A phenylalanine sits on one strand of the target, a WGR domain-containing protein from Bradyrhizobium. It shares the binding site with isoleucines on other strands, charged and polar residues in loops and a helix, and the target's N-terminal segment.

Target sequence: MSRTQSNAYIIEIHDRAAGIVTKDTRGFRFFSSERLFDSLEGRQFRSAREAERAARAVFSERSRRANSRFFAS

Starting minibinder, 82 residues: SIYHYMFVNLIIKILRLIQKINDFLEYGADSEGGEEEREKEKAKIQEYLKELEELKDKIGDKLKPIFYQHKNILFILFSKLN

The binder meets this site with helices 1 and 3. All structures here are computed, and outcomes come from predictions of the interface rather than from measurements. Each variant is made from the reference, the best design so far, and compared with it. Replacements are always in the binder, and target residues are marked as such.

What follows from I to W at position 11 and L to N at position 15? In helix 1, I11 rests on target I20 and L15 on target I10. The predicted effect is strongly negative. The variant cannot be placed reliably on the target, so its contacts are unknown. Added bulk at one position and polarity at the other may both suit these isoleucines poorly.

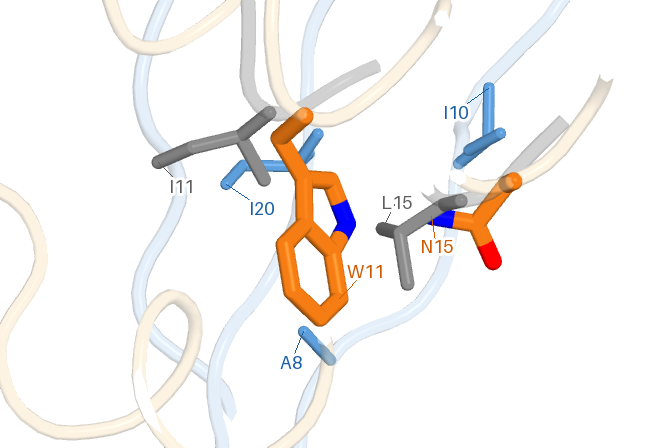
I to W at position 11 and L to N at position 15, with old side chains gray, new ones orange, and target A8, I10 and I20 blue. In every panel, a dashed line is a polar contact in that particular model; some don't hold up in repeat predictions, and the text doesn't count them.

How does Y to W at position 5 fare with Q to E at position 69? Y5 lies against target S33, E34, R35 and D38 and hydrogen-bonds to that aspartate, while Q69 in helix 3 grazes target T22 and K23. This variant scores far above the start and becomes the reference. W5 keeps the tyrosine's contacts, and E69 hydrogen-bonds to the backbone of target N7. Binder I66 also gains target I20 and T22, and binder H70 bonds to target S6. A broader ring or a better-seated helix 3 could be responsible.

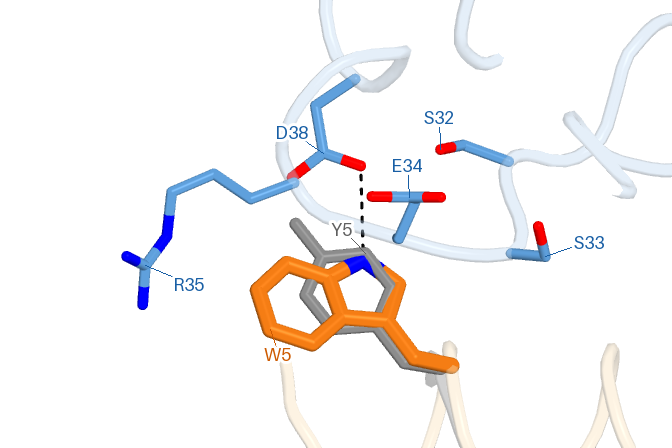
Y to W at position 5, beside target S33, E34, R35 and D38.

What about I to R at position 66 with E to Q at position 69? I66 nestles against target I20, T22 and F31, and E69 bonds to the backbone of target N7. The pair is predicted to be highly damaging. The binder shifts, leaving R66 just brushing target G42 and Q69 without a lasting partner. A charge probably fits badly on this largely nonpolar patch, though the lost hydrogen bond may also count.

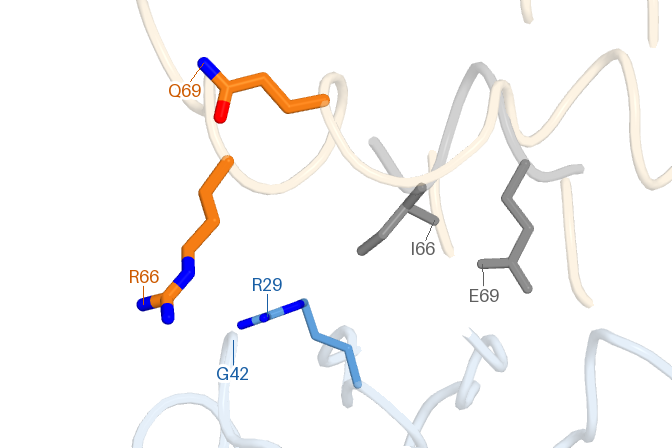
I to R at position 66 and E to Q at position 69, with the old binder overlaid on the new pose near target R29 and G42.

Does I to L at position 11 matter on its own? I11 touches target I20. The variant scores far below the reference. L11 still reaches target I20, but binder I66 no longer does, and binder E69 and H70 lose their bonds to target N7 and S6. Since the two side chains are isomers, shape seems to matter here beyond hydrophobicity.

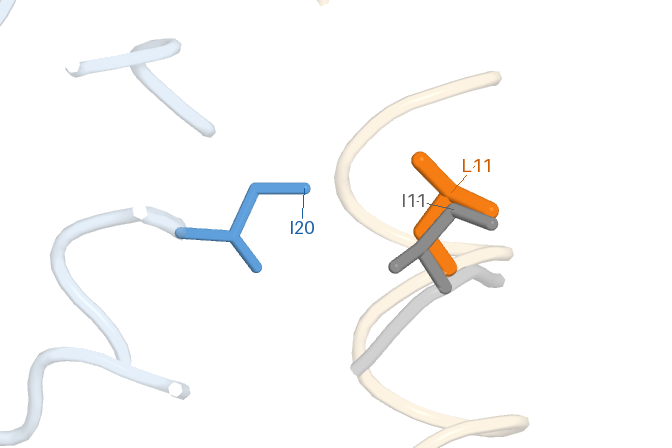
I to L at position 11, next to target I20.

What comes of W to Y at position 5 with N to Q at position 9? W5 covers target S33, E34, R35 and D38, and N9 hydrogen-bonds to the backbone of target S33. The combination is predicted to be strongly deleterious. Both new residues keep those contacts, yet helix 3 loses its bonds to target S6 and N7. The smaller ring or the longer amide may subtly alter how the binder sits.

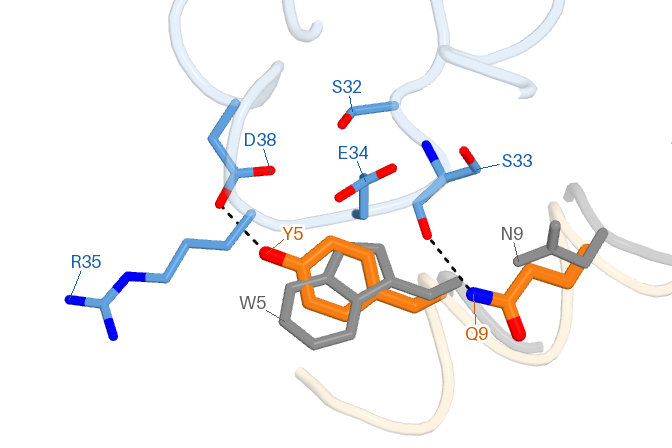
W to Y at position 5 and N to Q at position 9, with target S33, E34, R35 and D38.

How do V to W at position 8 and E to W at position 26 compare with the reference? V8 sits among target I20, F31, S32 and S33, and E26 forms a salt bridge with target R3. The predicted effect is large and negative. W8 retains most of the valine's partners, but the binder moves, its I11 and I12 leave target I20, and W26 finds no stable contact. Crowding at position 8 and the missing salt bridge are both plausible causes.

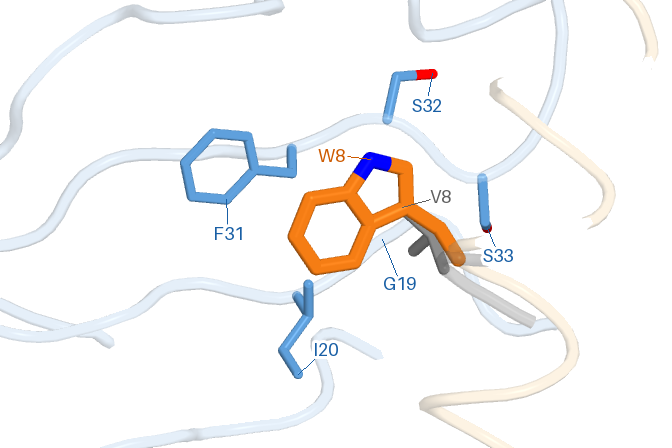
V to W at position 8, among target G19, I20, F31, S32 and S33.

What does D to G at position 30 do? D30 lies in a binder loop and has no persistent contact with the target. The replacement is predicted to be very damaging. G30 makes none either, but binder L63 loses target F31 and binder I66 loses target I20 and T22, while binder H70 settles onto those residues. Local contacts do not explain this, although a more flexible loop might change how the helices lie.

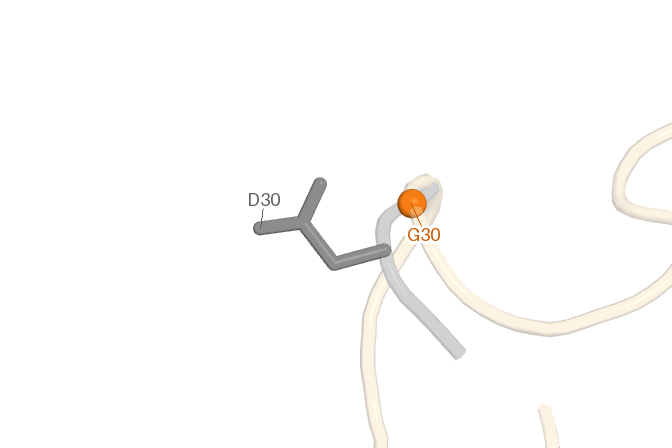
D to G at position 30, with no target residue close enough to draw.

Where does I to H at position 12 with I to Q at position 73 rank? I12 covers target I10, A17, G19 and I20, and I73 in helix 3 leans on target T4 and S6. The variant scores far below the reference. H12 gains a hydrogen bond to target E12 but gives up target G19 and I20, and Q73 only skims target Q5, S6 and N7. The new bond apparently cannot make up for the packing lost across the two positions.

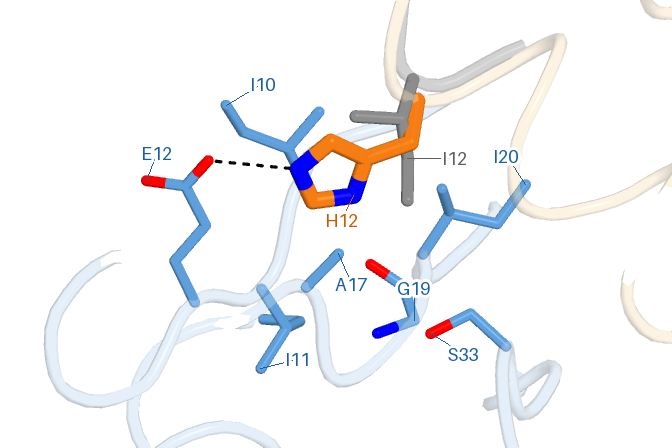
I to H at position 12, with target I10, E12, A17, G19 and I20.

What is the effect of K to R at position 44? K44 belongs to helix 2 and has no regular partner on the target. The replacement is predicted to be beneficial, and it joins W5 and E69 in the reference. R44 also stays off the target. Elsewhere, binder L15 picks up target Y9 and binder I66 loses target I20, which gives no clear explanation for the gain.

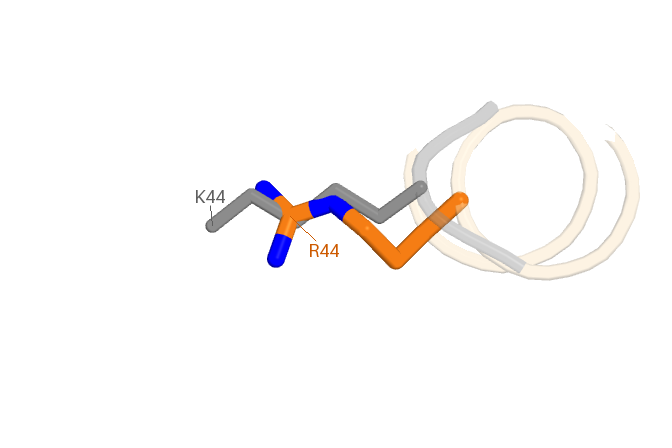
K to R at position 44, with no target residue in drawing range.

How does the design respond to I to E at position 11 and I to V at position 66? I11 meets target I20, and I66 meets target T22 and F31. The predicted effect is sharply negative. E11 remains against target I20, V66 drops out of contact, and the salt bridge from binder D23 to target R3 disappears. A carboxylate on a nonpolar surface is probably costly, and valine may be too short for its position.

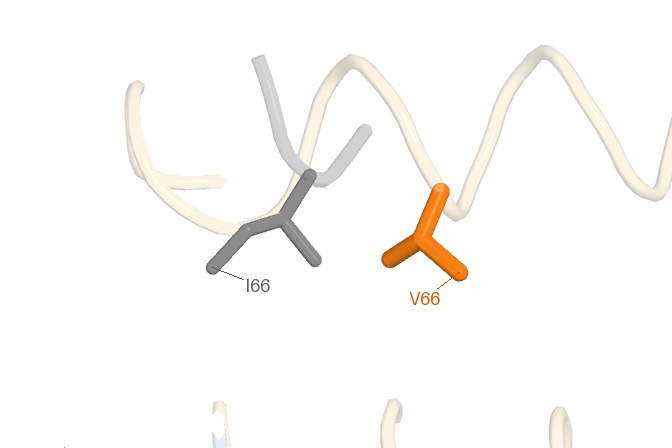
I to V at position 66, with the old binder overlaid on the new pose and no target residue near enough to draw.

What happens with L to Y at position 15 and K to Q at position 80? L15 lies along target A8, Y9 and I10, while K80 in helix 3 hydrogen-bonds to target T4 and the backbone of target S2. Together they are predicted to be highly deleterious. The binder changes position, Y15 touches target A8 and I20, and Q80 holds no contact. Binder V8 and I11 lose target I20, which suggests that the ring displaces them, though the lysine's lost bonds may contribute.

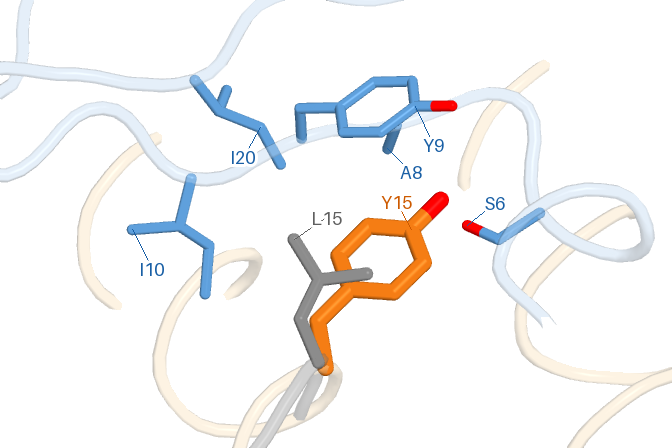
L to Y at position 15, near target A8, Y9, I10 and I20.

How does I to L fare at both position 12 and position 76? I12 presses on target I10, G19 and I20, whereas I76 only grazes target T4. This variant scores far below the reference. L12 trades target G19 for A17, L76 has no lasting contact, and binder N22 loses target R3 and T4. Altered branching at position 12 is a likely cause, given its closer involvement, but neither replacement is tested alone.

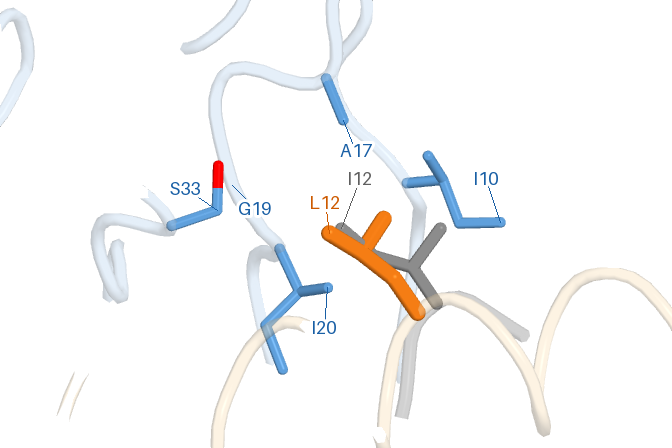
I to L at position 12, against target I10, A17, G19 and I20.

What results from K to Y at position 62? K62 in helix 3 makes glancing contact with target F31. The replacement is predicted to be neutral and is not carried forward. Y62 does lie against the phenylalanine, so extra packing from this position seems to add little.

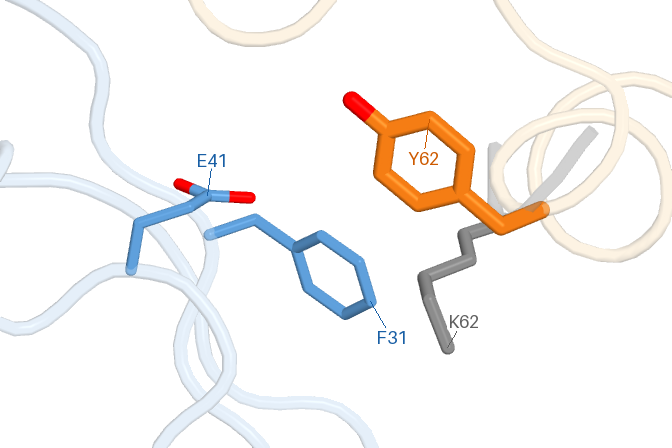
K to Y at position 62, beside target F31 and E41.

What about N to R at position 9 with L to F at position 15? N9 bonds to the backbone of target S33, and L15 contacts target A8, Y9 and I10. The predicted effect is strongly negative. R9 keeps the backbone bond and also rests on that serine. F15 touches target A8 and I20, while binder V8 and I11 lose target I20. The resemblance to Y15 points to the ring as a problem, without clearing the arginine.

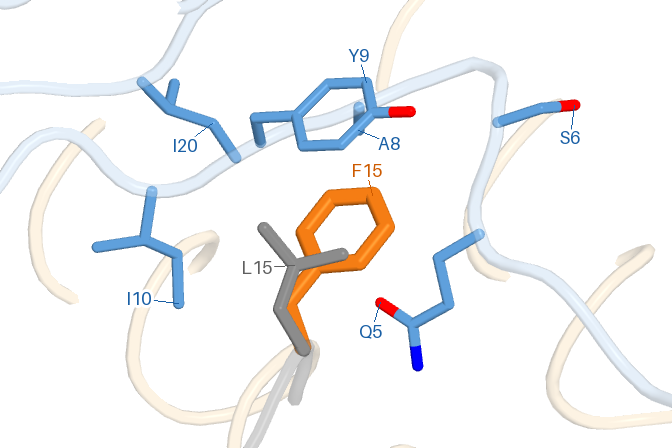
L to F at position 15, with target A8, Y9, I10 and I20.

Does L to M at position 63 change the ranking? L63 in helix 3 rests on target F31. Methionine is predicted to be tolerated, scoring about level with the reference, which keeps its leucine. M63 touches the same ring, so either nonpolar chain appears to serve.

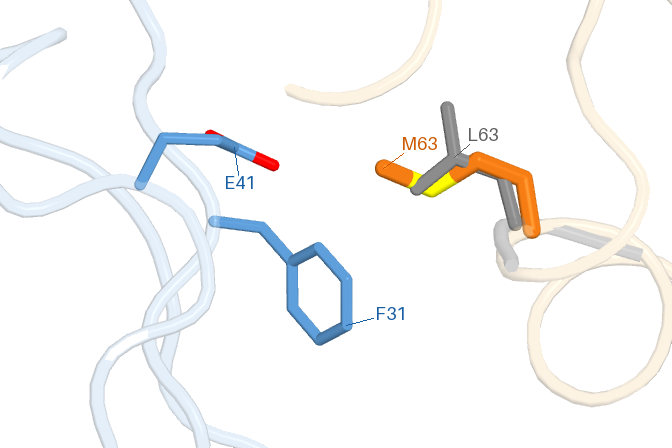
L to M at position 63, near target F31 and E41.

How do V to I at position 8 and D to N at position 23 turn out? V8 is surrounded by target G19, I20, F31, S32 and S33, and D23 pairs with target R3. The variant is predicted to be severely damaging. I8 loses target G19, N23 has no steady partner, and binder E26 also loses its salt bridge to target R3. Extra bulk in a snug spot, removal of a charge, or both could account for this.

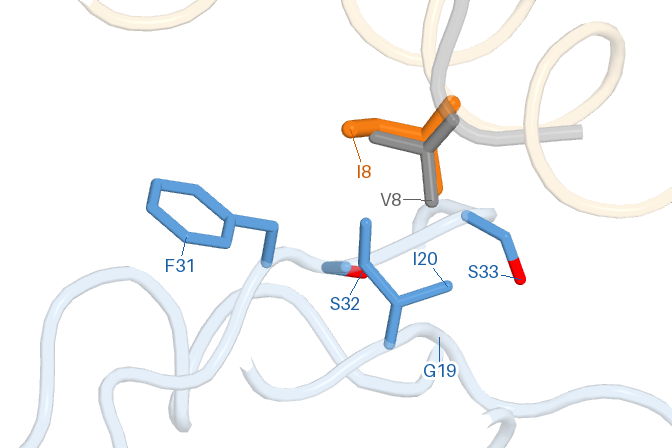
V to I at position 8, among target G19, I20, F31, S32 and S33.

What follows from H to F at position 4 and I to K at position 11? H4 touches and hydrogen-bonds to target E41, and I11 sits on target I20. The pair scores far below the reference, and no dependable model of the complex emerges. Phenylalanine cannot make the histidine's hydrogen bond, and lysine brings charge to a nonpolar contact, so either may be at fault.

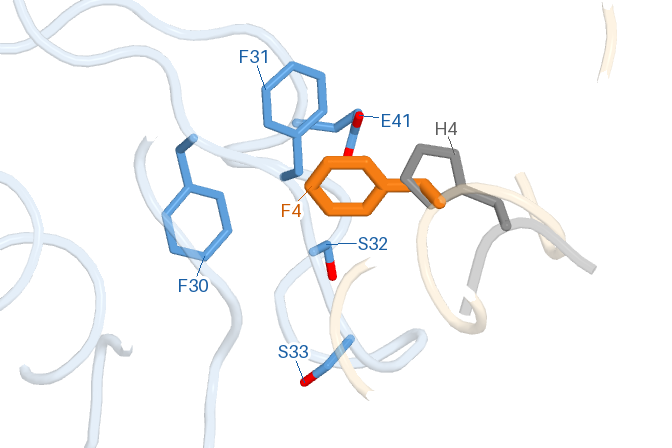
H to F at position 4, with the variant overlaid on the earlier pose near target F31, S32, S33 and E41.

Where does I to F at position 66 with I to T at position 73 stand? I66 contacts target T22 and F31, and I73 contacts target T4 and S6. The predicted effect is negative by a wide margin. F66 adds target I20, but T73 falls out of contact, binder L15 loses target A8 and Y9, and binder R16 loses target I10. The ring may disturb the seating of helix 1, or threonine may offer too little nonpolar surface.

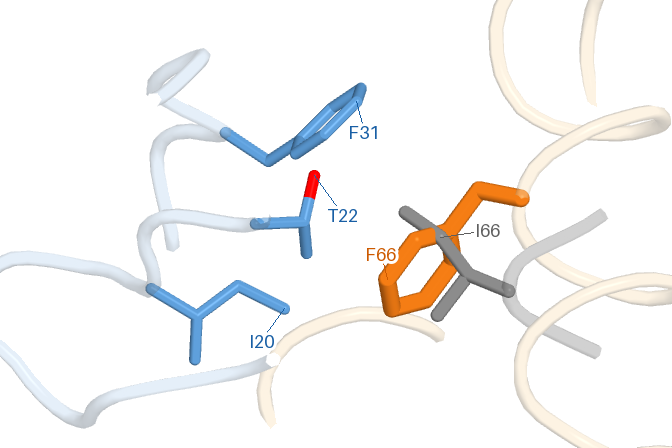
I to F at position 66, against target I20, T22 and F31.

What comes of R to L at position 16 with K to W at position 62? R16 lies on target I10 and forms a salt bridge with target E12, while K62 brushes target F31. The combination is predicted to be neutral, and the reference stays. L16 keeps target I10, and W62 only skims target F31 and E41. The salt bridge therefore looks dispensable, unless the tryptophan offsets its loss.

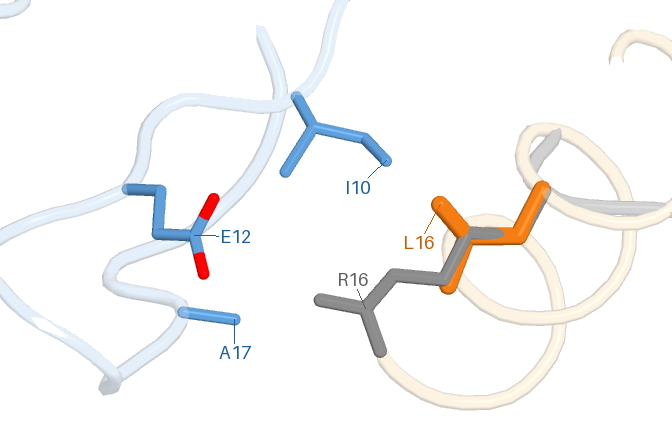
R to L at position 16, with target I10, E12 and A17.

The best design overall carries Y to W at position 5, K to R at position 44 and Q to E at position 69. It scores far above the start, and its interface is predicted with confidence.

Final sequence: SIYHWMFVNLIIKILRLIQKINDFLEYGADSEGGEEEREKEKARIQEYLKELEELKDKIGDKLKPIFYEHKNILFILFSKLN

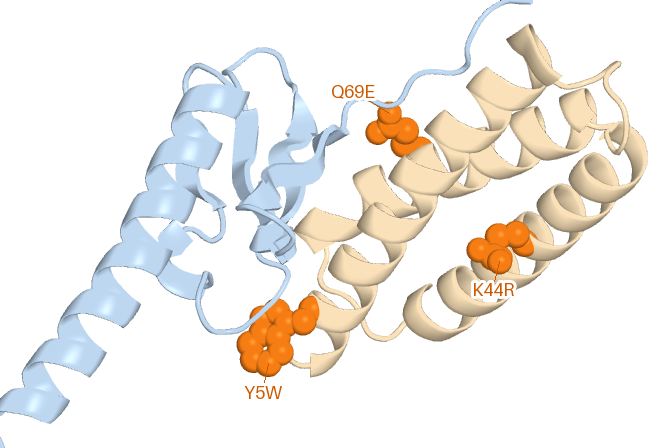
The whole final complex, with the target pale blue, the binder pale orange and the side chains that differ from the start as orange spheres.

Against this target, the predictions favor a closely fitted aliphatic face on helix 1, with V8, I11, I12 and L15 covering the strands around target I10, I20 and F31. The evidence is most direct at position 11, where even leucine scores far lower; the others are replaced only in pairs. Around this core, the favored design sets H4 against target E41, W5 against target S33 to R35 and D38, N9 on the backbone of target S33, and the acidic D23 and E26 beside target R3.

On helix 3, the predictions favor leucine or methionine at position 63 and isoleucine at position 66 for target F31, with I73 and the hydrogen-bonding E69, H70 and K80 along the target's N-terminal segment. They also prefer arginine at position 44 in helix 2, for no evident reason, and leave some freedom at positions 16 and 62. They disfavor variants that bring rings, charges, polar groups or different branching into the aliphatic core, that give up contacts with the target's N-terminal segment, or that put glycine at loop position 30.